Client: The target is the tail assembly chaperone from Ceetrepovirus.

Target sequence: MAKFEDMLTKAQARAKASKKNKEPFVIEIEGETYSIDYPDAQAYLEMSTLDESEILQQMKVVFRNNPRAFNALMRSLAGQPAEVIEVVLDEMFAFWNDDSLAQPGKSKA

Starting minibinder: SREEEAERLVRRIREALRRLKEATTKEEFERIEREIEDLIRRVRELGVVSAGYLAARFQFRFGVLPLGPLFQ

Consultant: All the structures and binding effects here come from computation, not measurement.

Client: Would the swap Q59N in the binder help or hurt the interaction?

Consultant: Hurt, by prediction. Binder Gln59, in helix 3, hydrogen-bonds to the backbone of target Leu50. Asparagine keeps the amide but is one carbon shorter, so it may not reach, though the candidate has no reliable placement to confirm that. The starting design remains the parent, the one we build on.

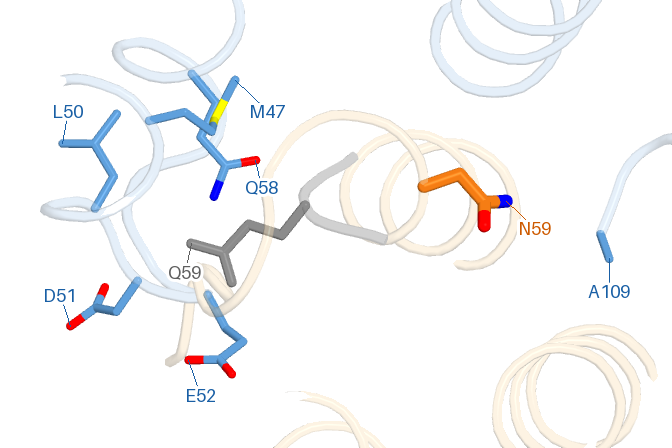
Q59N overlaid on the parent's pose, with the old side chain gray, the new one orange, and target residues including Leu50 and Gln58 blue. Throughout, dashed lines are the polar contacts of just the one model drawn; only those that persist from model to model count as bonds in the text.

Client: Does R57S/Q59N/P66M bind less well than the parent?

Consultant: No, it is predicted to bind better, and becomes the parent. In helix 3, Met66 keeps proline's contact with target Tyr44 and also reaches Pro39. Ser57 gives up arginine's salt bridges to target Glu86 and Asp90, while Asn59 only grazes the target. The added nonpolar contact may outweigh those losses, but this candidate cannot separate the swaps.

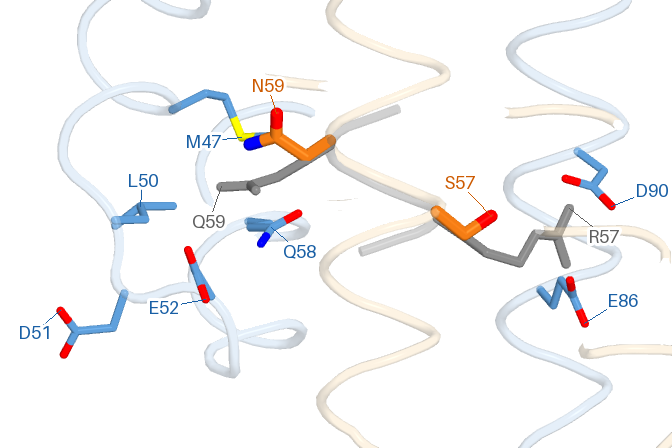
Q59N and R57S, with target residues including Met47, Gln58, Glu86 and Asp90.

Client: What is the expected outcome of R44H/A55N/V64Y?

Consultant: Binding is likely much impaired. In the parent, Arg44 in helix 2 pairs with target Glu86 and Asp90, Ala55 rests against target Ser53, and Val64 sits at the interface's fringe. Shorter, mostly neutral histidine could lose the salt bridges, and either larger replacement could crowd its site. No dependable complex emerges to say which matters.

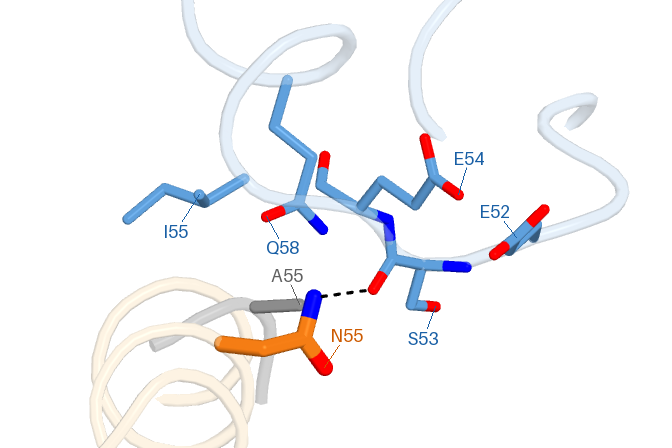
A55N, with target residues including Ser53, Ile55 and Gln58.

Client: Would L65Y help or hurt?

Consultant: It is predicted to hurt badly. Binder Leu65, in helix 3, nestles among target Tyr38, Pro39, Phe93, Trp96 and Asn97. With tyrosine, the binder finds no convincing position. I infer that a rigid ring with a polar tip fits this largely hydrophobic pocket poorly.

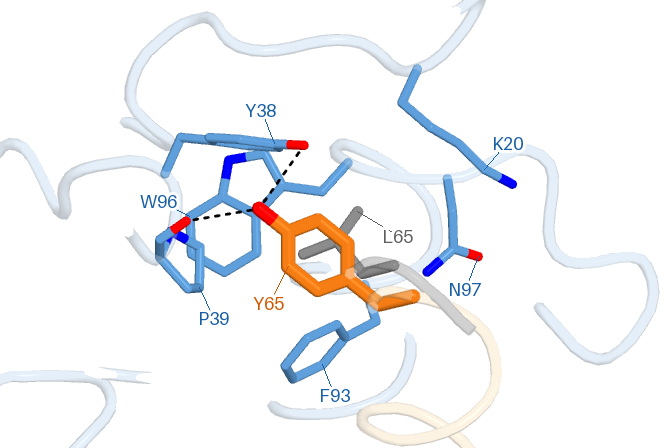
L65Y, with target residues including Tyr38, Pro39, Phe93 and Trp96.

Client: Does L65D bind less well than the parent?

Consultant: Yes, far less well in the prediction, and its placement is again uncertain. Aspartate is close to leucine in shape, but would put a charge among the target's aromatic rings, where shedding water is costly. Avoiding extra bulk is apparently not enough, and Leu65 stays.

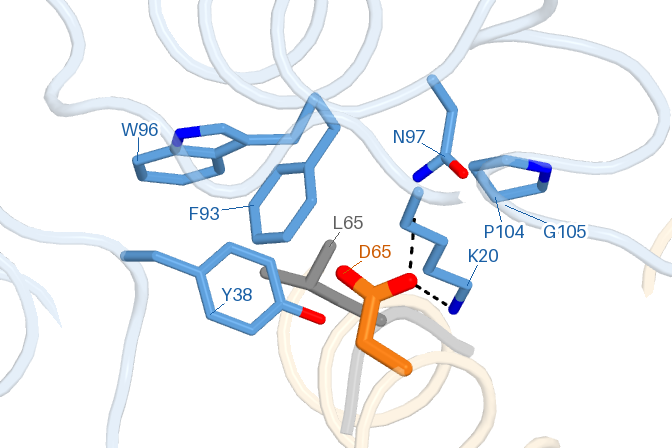
L65D, with target residues including Lys20, Tyr38, Phe93 and Trp96.

Client: What should I expect from I32A/R61K?

Consultant: Likely improved binding, so both swaps carry forward. In helix 3, Lys61 keeps arginine's salt bridge to target Asp90 and its contact with Phe93, and now also lies snugly against Asp90. Binder position 32, in helix 2, has no consistent target contact before or after. These small differences do not clearly explain the gain, and neither swap can claim it alone.

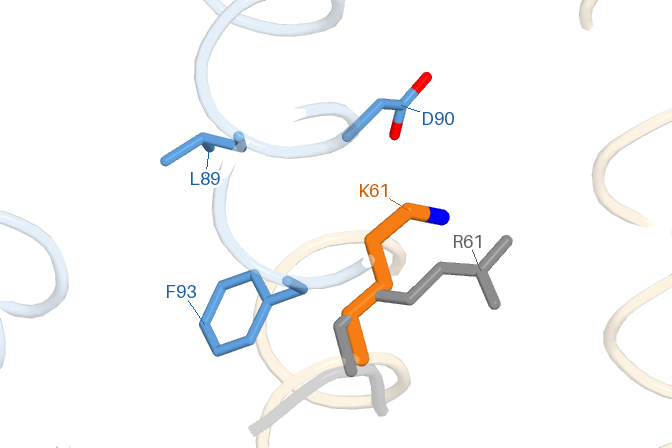
R61K, with target Leu89, Asp90 and Phe93.

Client: Would R14Y/P69D help or hurt?

Consultant: Neither, really, as modelled. Tyr14 in helix 1 leans on target Glu52, as arginine does. Asp69 keeps proline's contact with target Lys20 and adds a hydrogen bond to Ser18. Such a bond may do little more than replace one to water. The parent is unchanged.

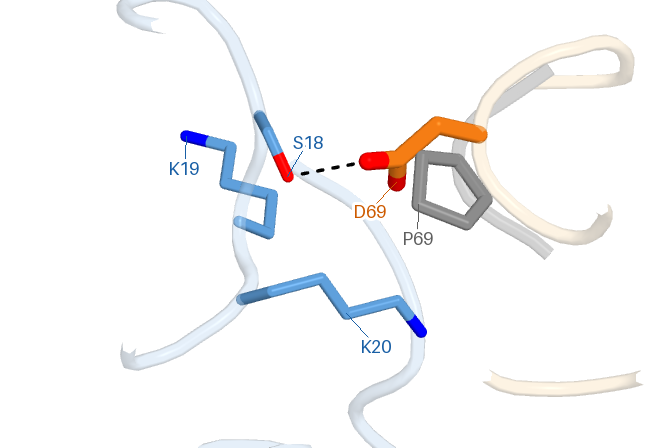
P69D, with target Ser18, Lys19 and Lys20.

Client: Does A55Q/F58Y bind less well than the parent?

Consultant: Yes, predicted binding is far weaker. The parent's Phe58, in helix 3, is surrounded by target Ile55, Gln58, Met59, Val62, Leu89 and Phe93, while its Ala55 fits against target Ser53 and Ile55. A hydroxyl in that greasy pocket could be costly, as could a long glutamine in alanine's space. Without a trustworthy pose, both remain guesses.

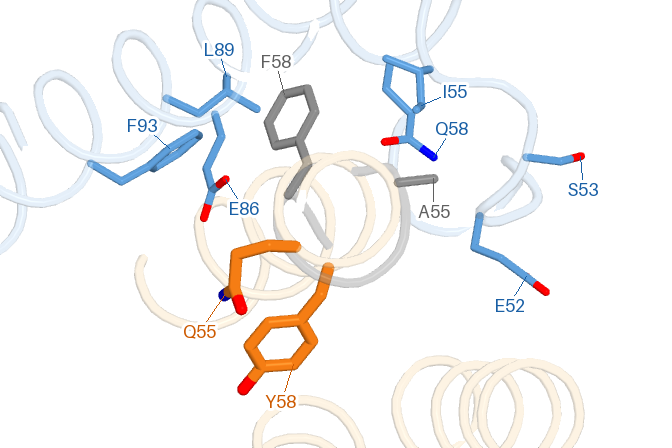
F58Y and A55Q, with target residues including Ser53, Ile55, Leu89 and Phe93.

Client: Give me the expected outcome of F58V/F62W/L65F.

Consultant: Likely severely impaired. Val58 still reaches target Ile55 and Leu89 but loses Gln58, Met59, Val62 and Phe93. Trp62 keeps much of phenylalanine's site but loses target Ala43 and Tyr44, and Phe65 has the same partners as leucine. An underfilled pocket around binder position 58 is a plausible cause, though the larger rings may also shift the helix.

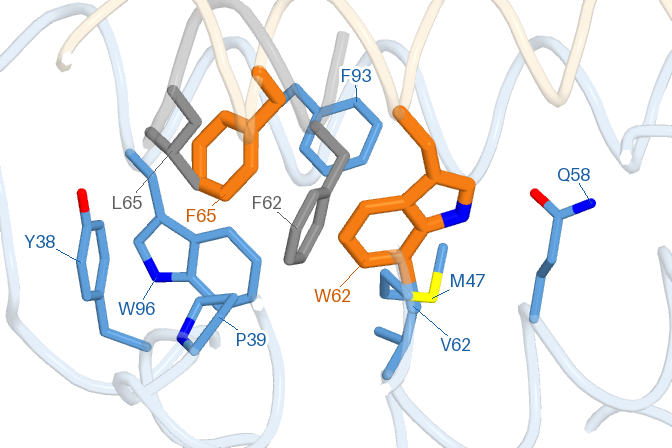
F62W and L65F, with target residues including Pro39, Met47, Phe93 and Trp96.

Client: Would F58Y/F62L/L65E help or hurt?

Consultant: Hurt greatly, the prediction says, and no clear binding arrangement remains. The parent's Phe58, Phe62 and Leu65 form a hydrophobic stripe along helix 3, all touching target Phe93. Adding a hydroxyl, removing a ring and introducing a charge probably spoil that stripe's fit, in unknown proportions.

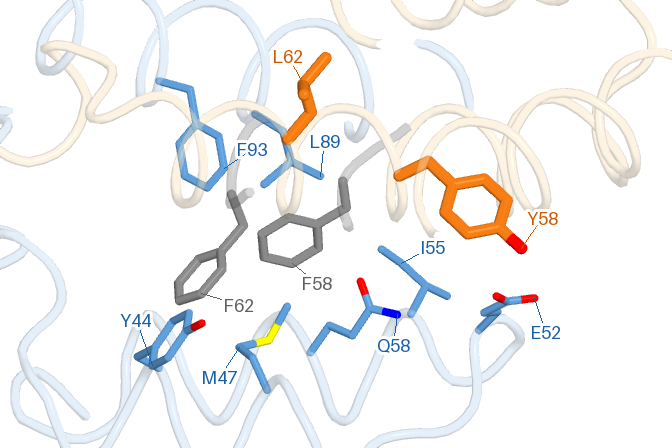
F58Y and F62L overlaid on the parent's pose, with target residues including Tyr44, Met47, Leu89 and Phe93.

Client: Does V49S bind less well than the parent?

Consultant: Yes, it is computed to bind less well. Binder Val49, in the loop before helix 3, sits against target Ala82 and Glu83, which serine only brushes. Valine's branched carbon side chain seems to supply packing that a small polar one cannot, so it stays.

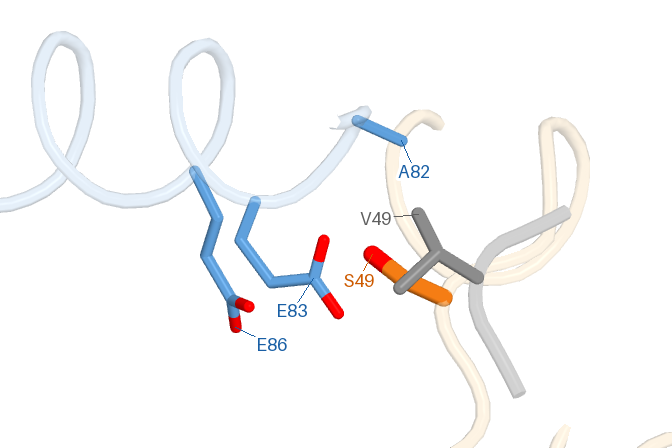
V49S, with target Ala82, Glu83 and Glu86.

Client: How is L65E expected to compare with the parent?

Consultant: Likely far worse. Glu65 makes a salt bridge to target Lys20 and a hydrogen bond to Tyr38, but loses leucine's contacts with target Pro39 and Trp96. The new polar bonds apparently cannot repay the lost hydrophobic packing. Together with tyrosine and aspartate, this suggests the site prefers a fully nonpolar side chain.

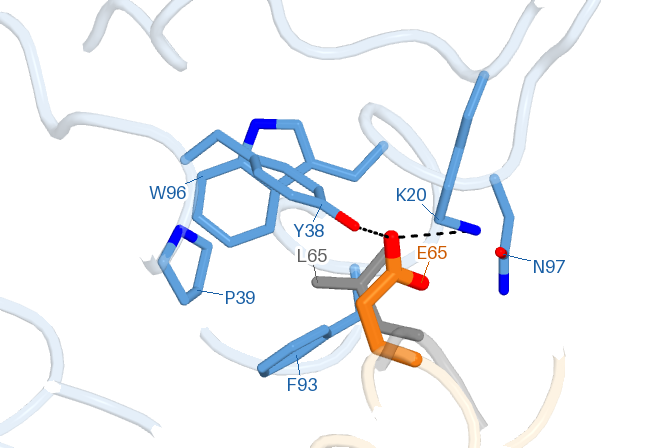
L65E, with target residues including Lys20, Tyr38, Pro39 and Trp96.

Client: Would G63F help or hurt?

Consultant: Help, according to the prediction, and this candidate becomes the parent. Binder Gly63 has no lasting contact with the target, whereas Phe63 lies against target Tyr44, Met47 and Ser48. Binder Asn59 also gains a hydrogen bond to target Gln58. The ring probably widens the hydrophobic interface, and replacing a flexible glycine may steady helix 3.

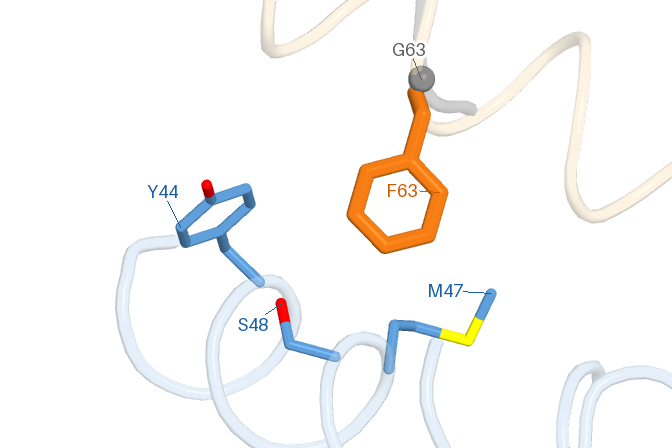
G63F, with target Tyr44, Met47 and Ser48.

Client: Does F62R bind less well than this parent?

Consultant: Yes, much less well, as modelled. Binder Phe62 occupies a site lined by target Pro39, Tyr44, Met47, Val62 and Phe93. The arginine candidate has no credible docked position, presumably because it would bury a charge where none of those residues can balance it.

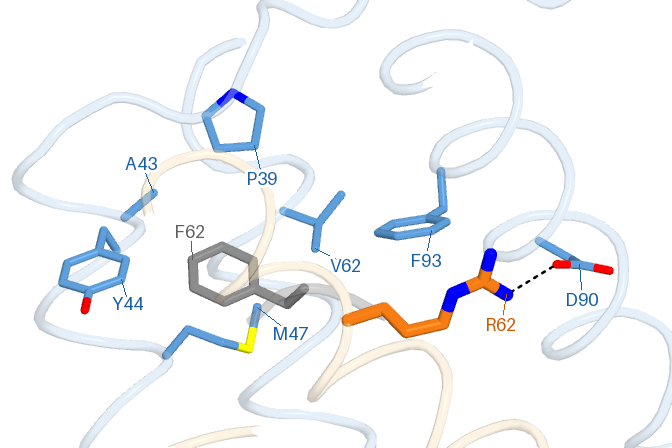
F62R, with target residues including Pro39, Tyr44, Met47, Val62 and Phe93.

Client: What is the forecast for M66P?

Consultant: Likely a large loss of binding. Binder Met66 now spans target Tyr38, Pro39 and Tyr44. Restoring proline leaves only Tyr44, and the binder sits differently on the target. This isolates methionine's value in the present parent. Its reach probably matters, and proline, lacking a backbone hydrogen-bond donor, may also distort the helix.

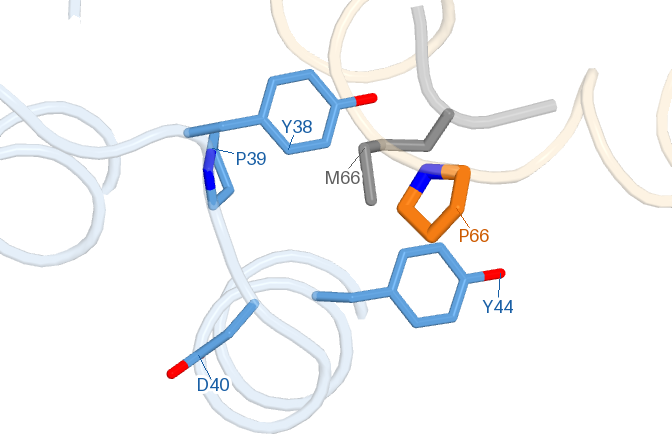
M66P, with target Tyr38, Pro39, Asp40 and Tyr44.

Client: Would A55S/F63Y help or hurt?

Consultant: It is expected to hurt. Ser55 hydrogen-bonds to target Gln58 and the Glu52 backbone, but gives up alanine's fit against Ser53, Glu54 and Ile55. Tyr63 keeps target Tyr44 and bonds to the Ser48 backbone, but loses Met47. Both swaps trade packing for polar bonds, which together seems a poor exchange.

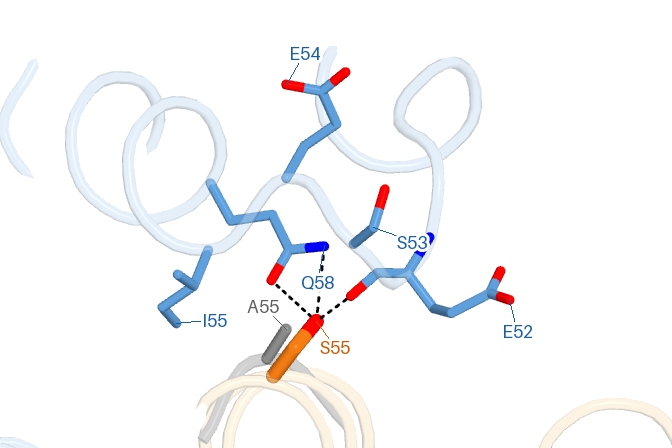
A55S, with target Glu52, Ser53, Glu54, Ile55 and Gln58.

Client: Does Y53N/K61W bind less well than the parent?

Consultant: Yes, by a wide predicted margin. Binder Tyr53, in helix 3, lies against target Glu86 and hydrogen-bonds to it, and the shorter asparagine does neither. Trp61 still touches target Phe93 but loses lysine's salt bridge to Asp90. Both swaps remove links to the same acidic patch, so either could contribute.

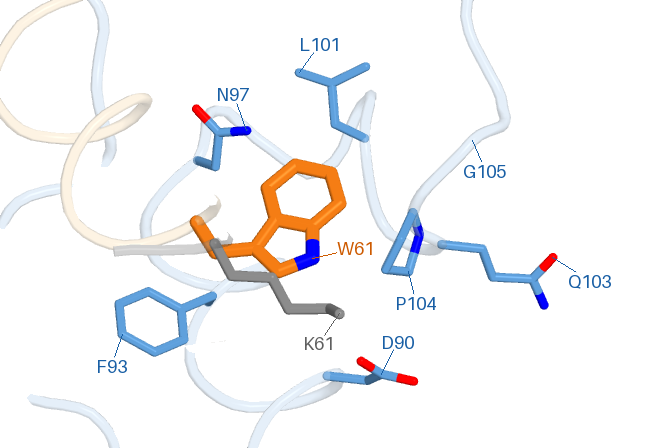
K61W, with target residues including Asp90, Phe93 and Asn97.

Client: What outcome is expected for R44G/V49L/Y53L?

Consultant: Likely heavily impaired. Gly44 loses arginine's salt bridges to target Glu86 and Asp90, and Leu53 loses tyrosine's hold on Glu86. Leu49 keeps valine's partners, target Ala82 and Glu83. That points toward the acidic patch again, without isolating a swap.

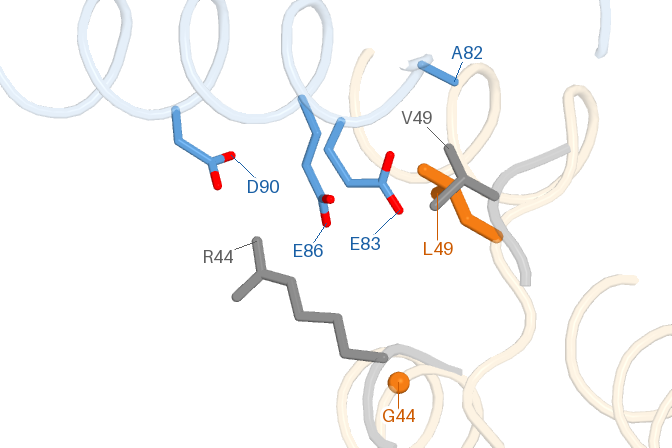
V49L and R44G, with target Ala82, Glu83, Glu86 and Asp90.

Client: Would A55L/A56L/F58I help or hurt?

Consultant: Hurt a great deal, by prediction. The parent's Ala55 sits close enough for its backbone to hydrogen-bond with target Gln58, so leucine may lack room. Its Ala56 only skims target Glu52, and isoleucine may fail to fill the pocket that holds its Phe58. The candidate has no well-defined pose, so these explanations are tentative.

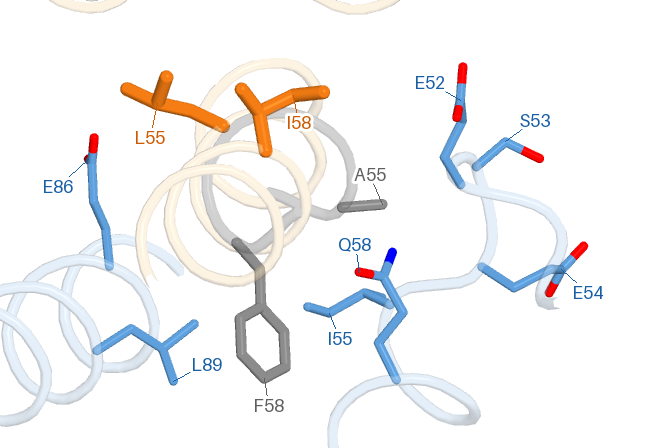
F58I and A55L overlaid on the parent's pose, with target residues including Ser53, Ile55, Gln58 and Leu89.

Client: Which design comes out best overall?

Consultant: The one carrying I32A/R57S/Q59N/R61K/G63F/P66M. It is predicted to bind far better than the starting design, and its interface is modelled with confidence.

Final sequence: SREEEAERLVRRIREALRRLKEATTKEEFERAEREIEDLIRRVRELGVVSAGYLAASFNFKFFVLMLGPLFQ

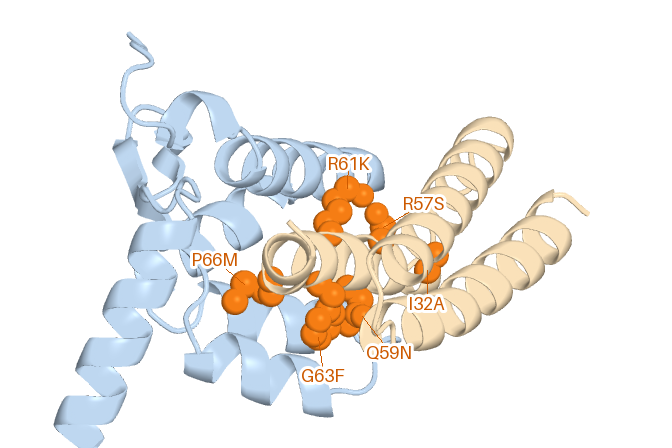
The final complex, with the target pale blue, the binder pale orange, and side chains that differ from the start as orange spheres.

Client: So what does this target want from a binder?

Consultant: The predictions favor a hydrophobic face on helix 3. Binder Phe58 and Phe62 supply nonpolar rings to the surface around target Val62 and Phe93, and Leu65 fits beside target Tyr38 and Trp96. Phe63 and the long, flexible Met66 extend that face over target Tyr44, each supported by a single-swap comparison. Val49 adds packing from the binder's loop, and a small alanine looks best at binder position 55, though it is only ever changed alongside other residues.

Beside that face, they favor keeping partners for target Glu86 and Asp90: positive charges at binder positions 44 and 61, and a hydrogen-bonding tyrosine at 53. That evidence also comes from combined swaps, and not every salt bridge is essential, since the best design does without Arg57.

They disfavor charge at binder positions 62 and 65, tyrosine at 65, serine at 49 and proline at 66, and every candidate that replaces Phe58 fares far worse. Above all, they argue against giving up close nonpolar packing to gain a hydrogen bond or salt bridge.